Student: The target is the type I-E CRISPR-associated protein Cas6/Cse3/CasE from Actinomycetes, possibly just one domain: MYFTHMPLNPTRRGTRDLVASPQRMHAAVLAGFLPDVADRDRILWRLDNPERHRLDLYVVSPQEPSFEGLADQAGWPAQPTWRTAPYEPLLDSLEAGQQWVFRLRANPVRSMRMGDGERGRRVPISGEENRMDWLLRQGVAHGFTVPSGAHDRPNARVSEERTEQFRRRSGTGTVTLKTVTFDGLLQVTDPVALREALLSGLGPAKGYGCGLVTLARPT

The starting minibinder is: DKEENPVTLFIPILANGAARVKALNKGNPDPELEKIIKKMEKQLKELFKASPEERKKIFKKYMEENR

Structure prediction before any mutation:
Amino acid sequence: MYFTHMPLNPTRRGTRDLVASPQRMHAAVLAGFLPDVADRDRILWRLDNPERHRLDLYVVSPQEPSFEGLADQAGWPAQPTWRTAPYEPLLDSLEAGQQWVFRLRANPVRSMRMGDGERGRRVPISGEENRMDWLLRQGVAHGFTVPSGAHDRPNARVSEERTEQFRRRSGTGTVTLKTVTFDGLLQVTDPVALREALLSGLGPAKGYGCGLVTLARPT
Amino acid sequence: DKEENPVTLFIPILANGAARVKALNKGNPDPELEKIIKKMEKQLKELFKASPEERKKIFKKYMEENR
């Protein structure tokens, strides 16, 4: 497994075209891999905007990407801009009780009852408390908790919320995607389950840049 | 240069992580978060000054200290 970081150039039209469409960004990320790769469904990506002038693309993949095309479209073609490393040193270091700073862009959804006799529909979860409950349930399923802070509040929050509309690749429809970004501290409870979640992603909309958890830890 | 270096990959994640938990800490001050932030900032200073070989050694040290 590989972890890649690629800064993108926010001043280019090619970059703005990709940022405006998660479907197009997904296609651009997939273009960095061989066409007959069986593991395409195990590719996660996330686009961060940590500073006004900074766009950071992160990719988790079973193979090393070749992002020359992305660099030509949305980067600085005159200089190498992406770096790839093995992910296993981090994944193999996971142990129960460890605390990690994390970031996750997700698409939290729930089933809503539509009326008597109708099947539930998947709808975006609204409200920060409900979104935090979703994250905590992900932790139970995926081997982590969110520690409480000094006032018995979770040491995590929704730091960003987005609603994006873009055209479907196949057809004439429009996708409305509601995403939230969680930032905070997690504690490892099951390192095997968490390893799997880091590789497979949390929640839906993985093809639209959701589900990739990043971890950072001081020592 | 597209060399595989796990330590180099963590610099942007560490920097962004530190900034985000600083924002969290402002809204809900927590001495434990402050300790984590200080350690992350110290690690970032070391990584920014280190050579590629020194960065690999620093990364290995951090991974081993969390066993």

Where does it sit?

Tutor: Its first two helices cover target strands bearing Phe3, Tyr58, Val101 and Leu185, while its third helix and tail approach the target's C-terminal end. All structures and binding effects here are computed, not measured.

Student: What does the binder variant Phe10→Leu/Gln43→Tyr/Asn66→Glu do?

Tutor: Predicted binding is much weaker, with no reliable pose. Originally, Phe10 in helix 1 meets target Leu90, Gln43 in helix 2 grazes the target's end, and the tail's Asn66 touches target Arg217. No single culprit emerges.

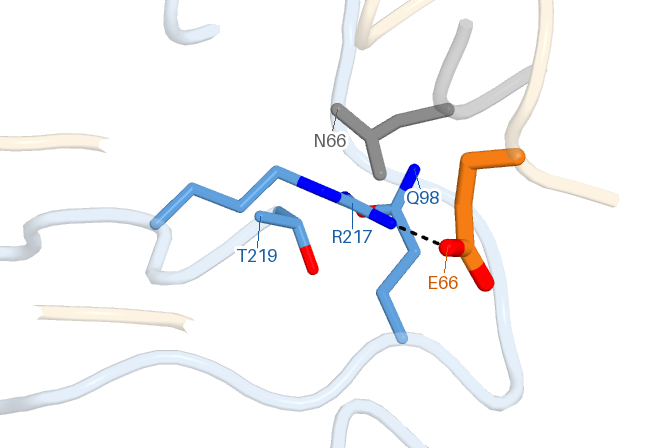
Asn66→Glu near target Gln98, Arg217 and Thr219, with the old side chain gray, the new orange and target residues blue. Throughout, dashed lines are the polar contacts of just the one model drawn; the text goes by what most predictions agree on, which may be fewer bonds.

Student: And Asn16→Asp/Arg20→Gln, in helix 1?

Tutor: Predicted binding is stronger, making this the running best. Asp16 forms a salt bridge with target Arg54, despite the like-charged target Asp56 nearby. Neutral Gln20 packs against target Arg103 and Asp183, whereas Arg20 brought positive charges together. Either could help.

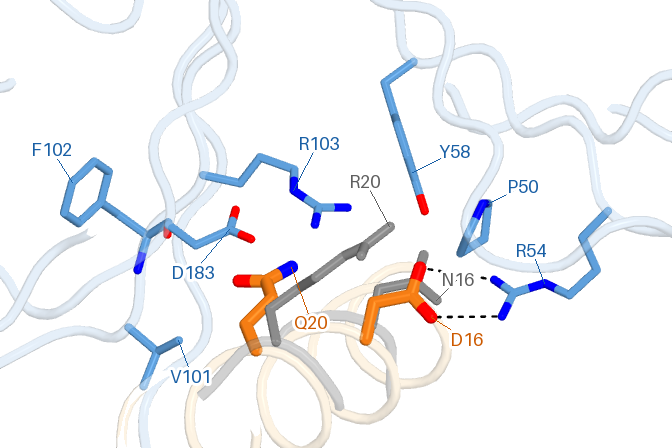
Asn16→Asp/Arg20→Gln with target Arg54, Arg103 and Asp183.

Student: What about Leu9→Ile/Glu32→Gln/Arg67→Gln?

Tutor: Predicted binding is about the same, so these are dropped. In helix 1, Ile9 trades target Arg83 for neighbors including Phe3 and His5, keeping Ala85. Position 32 in helix 2 makes no lasting contact, and terminal position 67 only brushes target Glu95.

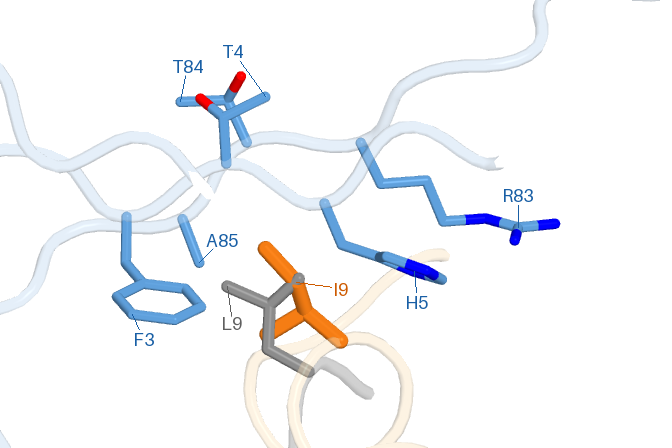
Leu9→Ile with target Phe3, His5, Arg83 and Ala85.

Student: Lys2→Trp/Asn66→Pro, at the binder's two ends?

Tutor: Predicted binding hardly moves. Trp2 loses lysine's faint contact with target Thr84, so its ring finds no steady partner. Pro66, like Asn66 in the running best, only skims target Arg217.

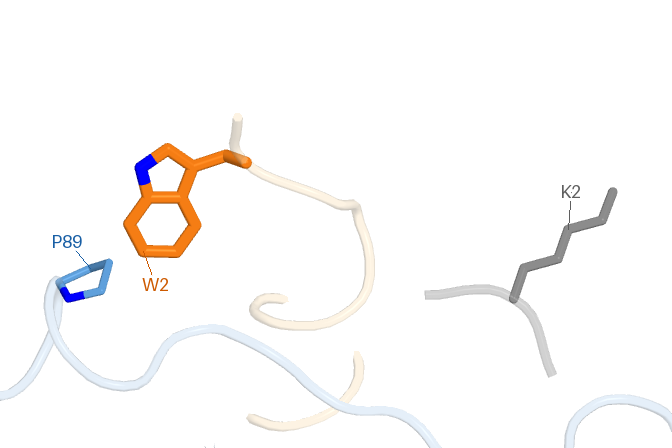
Lys2→Trp near target Pro89, with the old binder overlaid on the new pose.

Student: How does Asp16→Asn/Asn28→Lys fare?

Tutor: It is predicted to bind more weakly. Uncharged Asn16 loses the salt bridge to target Arg54. In the loop after helix 1, Lys28 exchanges a hydrogen bond to target Ala150 for one to His151. The lost charge pair is a plausible cause, though not isolated.

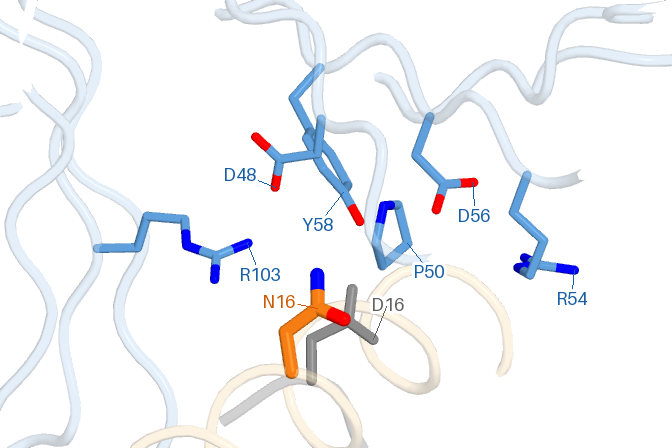
Asp16→Asn with target Pro50, Arg54 and Asp56.

Student: Glu4→Tyr/Leu9→Ile/Ile36→Arg?

Tutor: Predicted binding is far weaker. Tyr4, early in helix 1, gains contact with target Thr84 and Ala85, and Ile9 keeps leucine's partners. In helix 2, Arg36 hydrogen-bonds to target Gln99 but abandons isoleucine's packing against target Leu185. I suspect that hydrophobic spot suits a charge poorly.

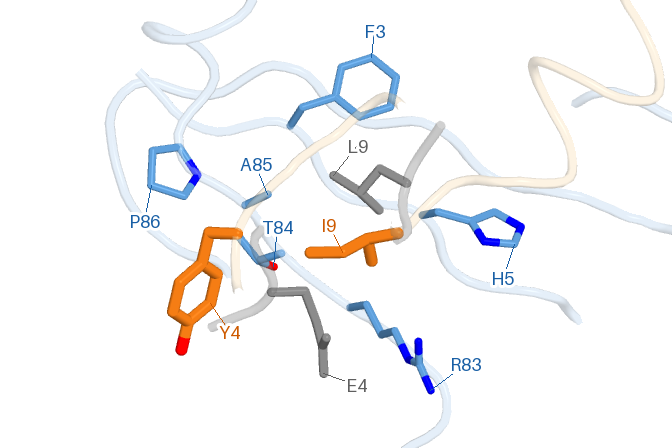
Glu4→Tyr and Leu9→Ile with target Arg83, Thr84 and Ala85.

Student: What comes of Glu4→Ser/Asn66→Ser?

Tutor: Predicted binding is essentially unchanged. Ser4 reaches target Ala85, and Ser66 turns a glancing contact with target Arg217 into hydrogen bonds. Such peripheral bonds may merely replace bonds to water.

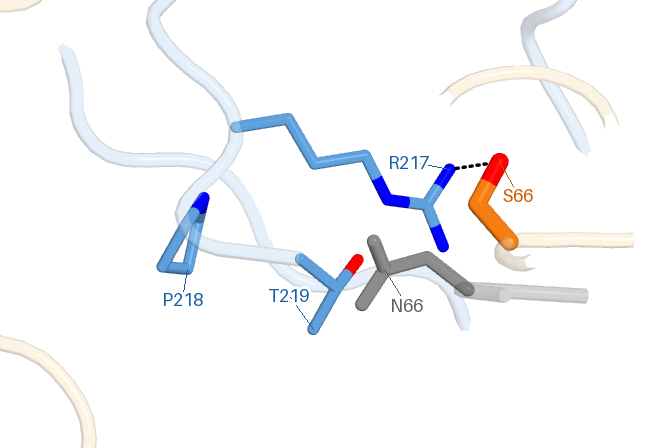
Asn66→Ser with target Arg217, Pro218 and Thr219.

Student: And Gly17→Trp/Asn66→Ser?

Tutor: Predicted binding is much weaker, and the pose is uncertain. Ser66 was just tolerated, which points toward Trp17. Gly17, in helix 1, lies close to target Val101, probably leaving no room for a large ring.

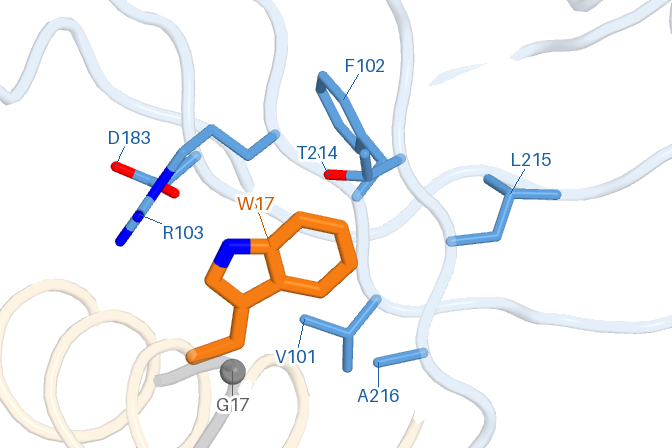
Gly17→Trp with target Val101, Arg103 and Ala216.

Student: Leu9→Thr/Leu24→Ala, both in helix 1?

Tutor: Again the prediction is far weaker binding, without a trustworthy pose. Leu9 lies against target Arg83 and Ala85, and Leu24 against target Asn155, Ala156 and Arg157. Shrinking both presumably sacrifices buried hydrophobic surface, in unknown shares.

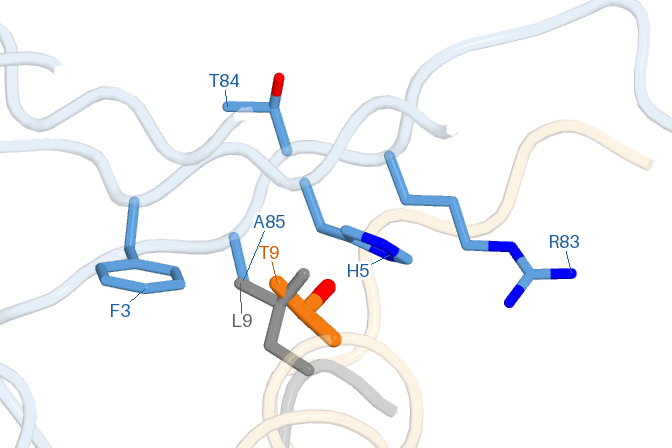
Leu9→Thr with target Phe3, Arg83 and Ala85.

Student: What about Pro12→Ile/Asn28→Phe/Asn66→Pro?

Tutor: Predicted binding is stronger, and this becomes the running best. Ile12 keeps proline's contact with target His5, adds target Tyr58, and restores a backbone NH to helix 1. Phe28 leaves target Ala150 to pack against Arg153, whose flat charged group suits aromatic rings. Pro66 still only skims target Arg217 and accompanied no gain earlier, so the other two are likelier contributors.

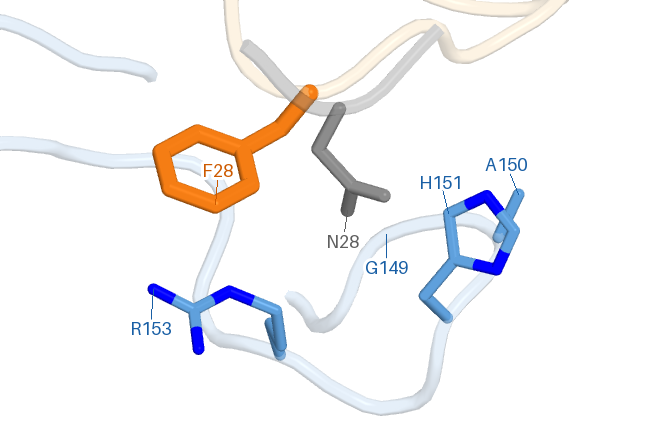
Asn28→Phe with target Ala150, His151 and Arg153.

Student: Phe10→Trp/Lys39→Arg/Met63→Leu?

Tutor: Predicted binding stays level. Trp10 reaches target Phe3, Tyr87 and Leu90, where phenylalanine now lacks steady contact. Arg39 in helix 2 hydrogen-bonds to target Thr219's backbone, and Leu63 in helix 3 settles against target Pro89. Losses at binder Asn5 and Ile12 may offset this.

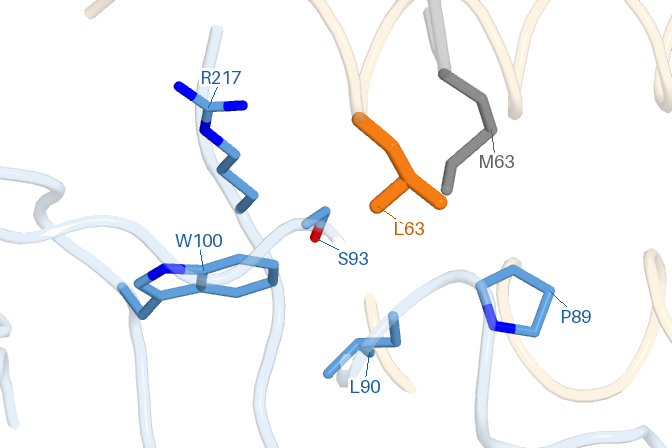
Met63→Leu with target Pro89, Leu90 and Arg217.

Student: Leu9→Ile/Lys39→Arg/Arg67→Gln?

Tutor: There is little change in predicted binding. Ile9 keeps target Phe3, and Arg39 again bonds to target Thr219. Gln67 retains arginine's hydrogen bond to target Gln99, shedding both packing and a like-charge encounter with target Arg217, which may cancel out.

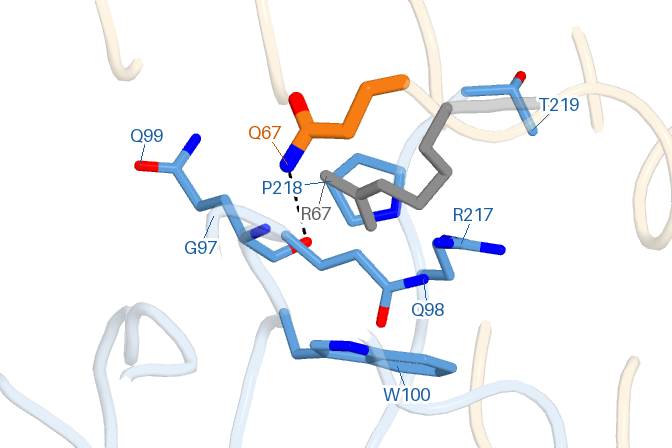
Arg67→Gln with target Gln98, Gln99 and Arg217.

Student: How about Leu9→Ile/Gly17→Ala?

Tutor: Predicted binding is similar. Ile9 again holds target Phe3. Ala17's methyl rests on target Val101, while binder Ile13 loses target Thr214 and Ala216. A small side chain apparently fits at 17, with no evident benefit.

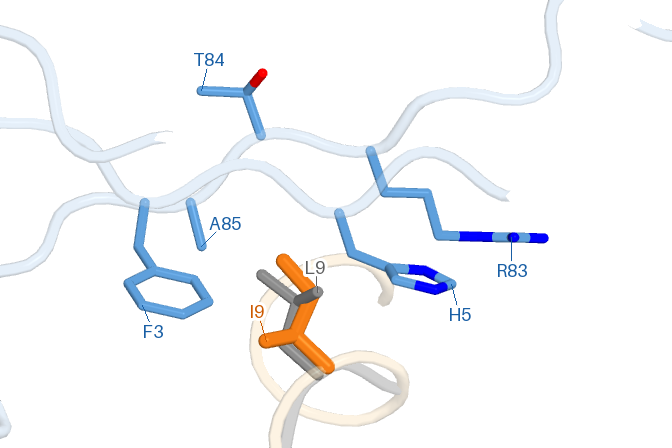
Leu9→Ile with target Phe3, Arg83 and Thr84.

Student: Lys39→Arg/Met63→Leu/Glu65→Ser?

Tutor: Predicted binding holds steady. Arg39 and Leu63 again meet target Thr219 and Pro89. In the tail, Ser65 preserves glutamate's hydrogen bond to target Arg217, made through the binder's backbone and so needing no particular side chain.

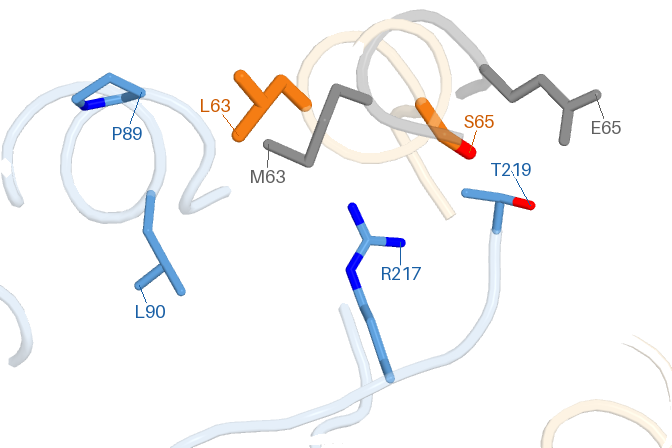
Met63→Leu and Glu65→Ser with target Pro89 and Arg217.

Student: And Asp30→Ser/Lys39→Arg/Met63→Leu?

Tutor: Binding is predicted to be weaker. The loop residue Asp30 packs against target Gly149 and Ala150 and hydrogen-bonds to target Asn155; shorter Ser30 loses all this. The pose shifts, and Arg39 and Leu63 make little or no contact. That pair was tolerated twice, so Ser30 is the likely cause.

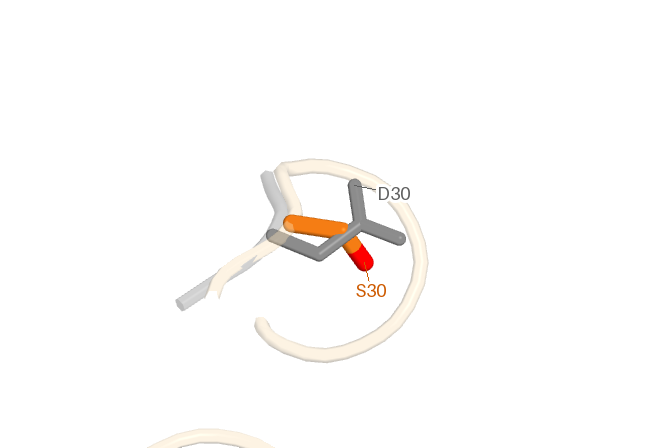
Asp30→Ser, with the old binder overlaid on the new pose and no target residue close enough to draw.

Student: Ile12→Phe/Ala23→Val/Pro29→Phe?

Tutor: Predicted binding is much weaker, with no dependable placement. Ile12 fits against target His5 and Tyr58, Ala23 in helix 1 grazes target Arg157, and the loop's Pro29 grazes target Ala150 and His151. All three grow, so crowding is possible, but the contacts cannot settle it.

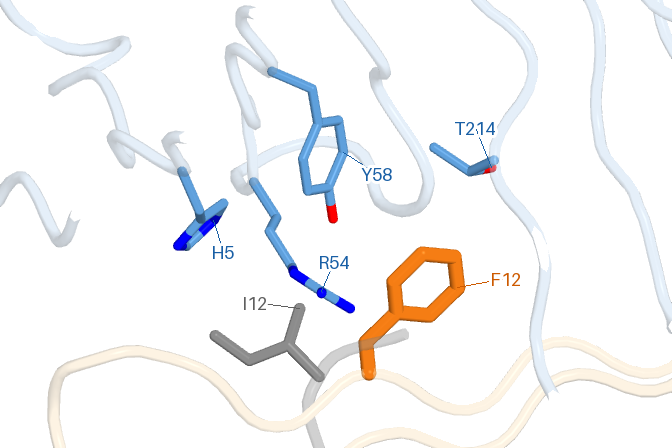
Ile12→Phe near target His5 and Tyr58, with the variant overlaid on the earlier pose.

Student: Leu14→Arg/Glu65→Asp?

Tutor: This too gives far weaker predicted binding and an unresolved pose. Leu14 in helix 1 lightly touches target Ala216 and Arg217, so arginine might repel the latter or disturb the binder's own packing. Position 65, bonded to target Arg217, tolerated serine, making Arg14 more suspect.

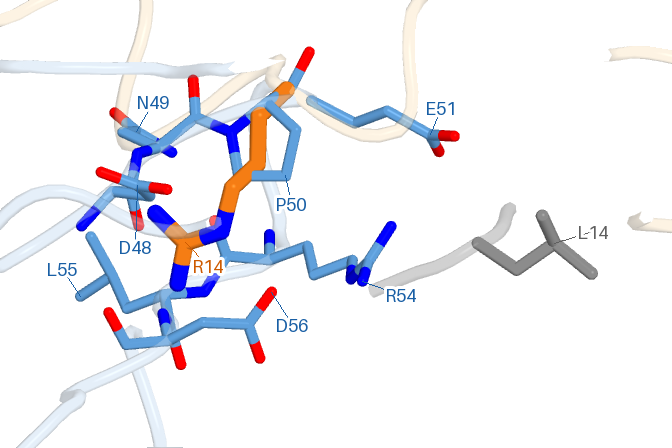
Leu14→Arg near target Asp48, Pro50 and Arg54, with the variant overlaid on the earlier pose.

Student: What does Met63→Leu/Arg67→Gln do?

Tutor: It leaves predicted binding about where it was. Leu63, like methionine, just brushes target Pro89. Gln67 keeps packing against target Gln98 and Arg217, losing both the like-charge encounter and the bond to target Gln99. These positions seem permissive.

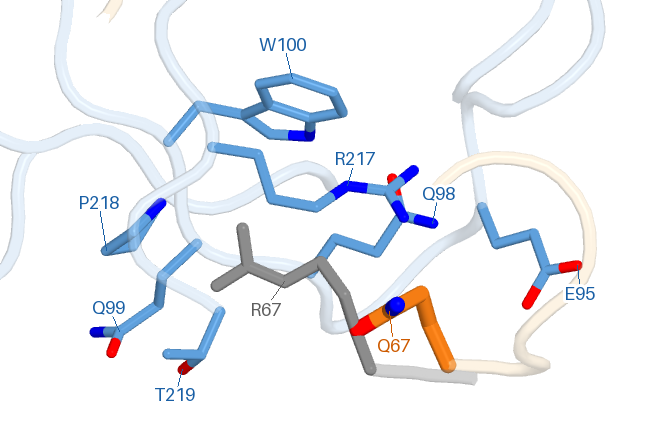
Arg67→Gln with target Gln98, Gln99 and Arg217.

Student: Which design is best overall?

Tutor: The one carrying Pro12→Ile/Asn16→Asp/Arg20→Gln/Asn28→Phe/Asn66→Pro, predicted to bind far more strongly than the start, with a confidently modelled interface: DKEENPVTLFIIILADGAAQVKALNKGFPDPELEKIIKKMEKQLKELFKASPEERKKIFKKYMEEPR

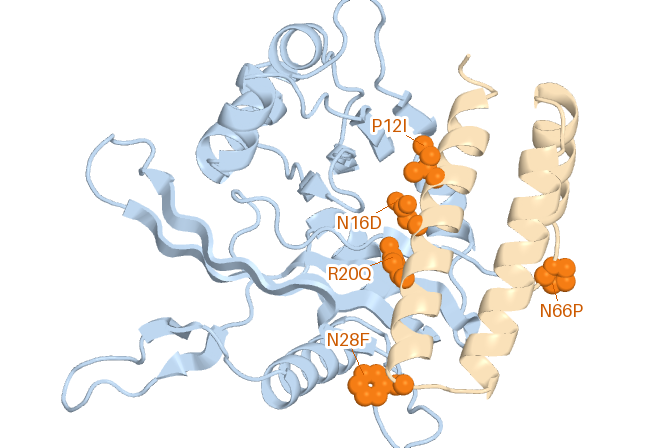
The final complex, target pale blue and binder pale orange, with substituted side chains as orange spheres.

Student: So what does this target want?

Tutor: The predictions favor aliphatic binder residues at 9, 12 and 13 against target Phe3, His5 and Tyr58, and hydrophobic residues at 21, 24, 33, 36 and 40 across the surface around target Val101, Ala156 and Leu185. They favor Asp16 facing target Arg54, neutral Gln20 beside target Arg103, aromatic Phe28 on target Arg153, Asp30 bonded to target Asn155, and glycine or alanine at 17.

They argue against added bulk at 17, arginine at 14 or 36, shrinking 9 and 24 together, and serine at 30, while extra contacts from 39, 63 or the tail bring no clear gain. Because substitutions came in groups, each positional preference remains an inference.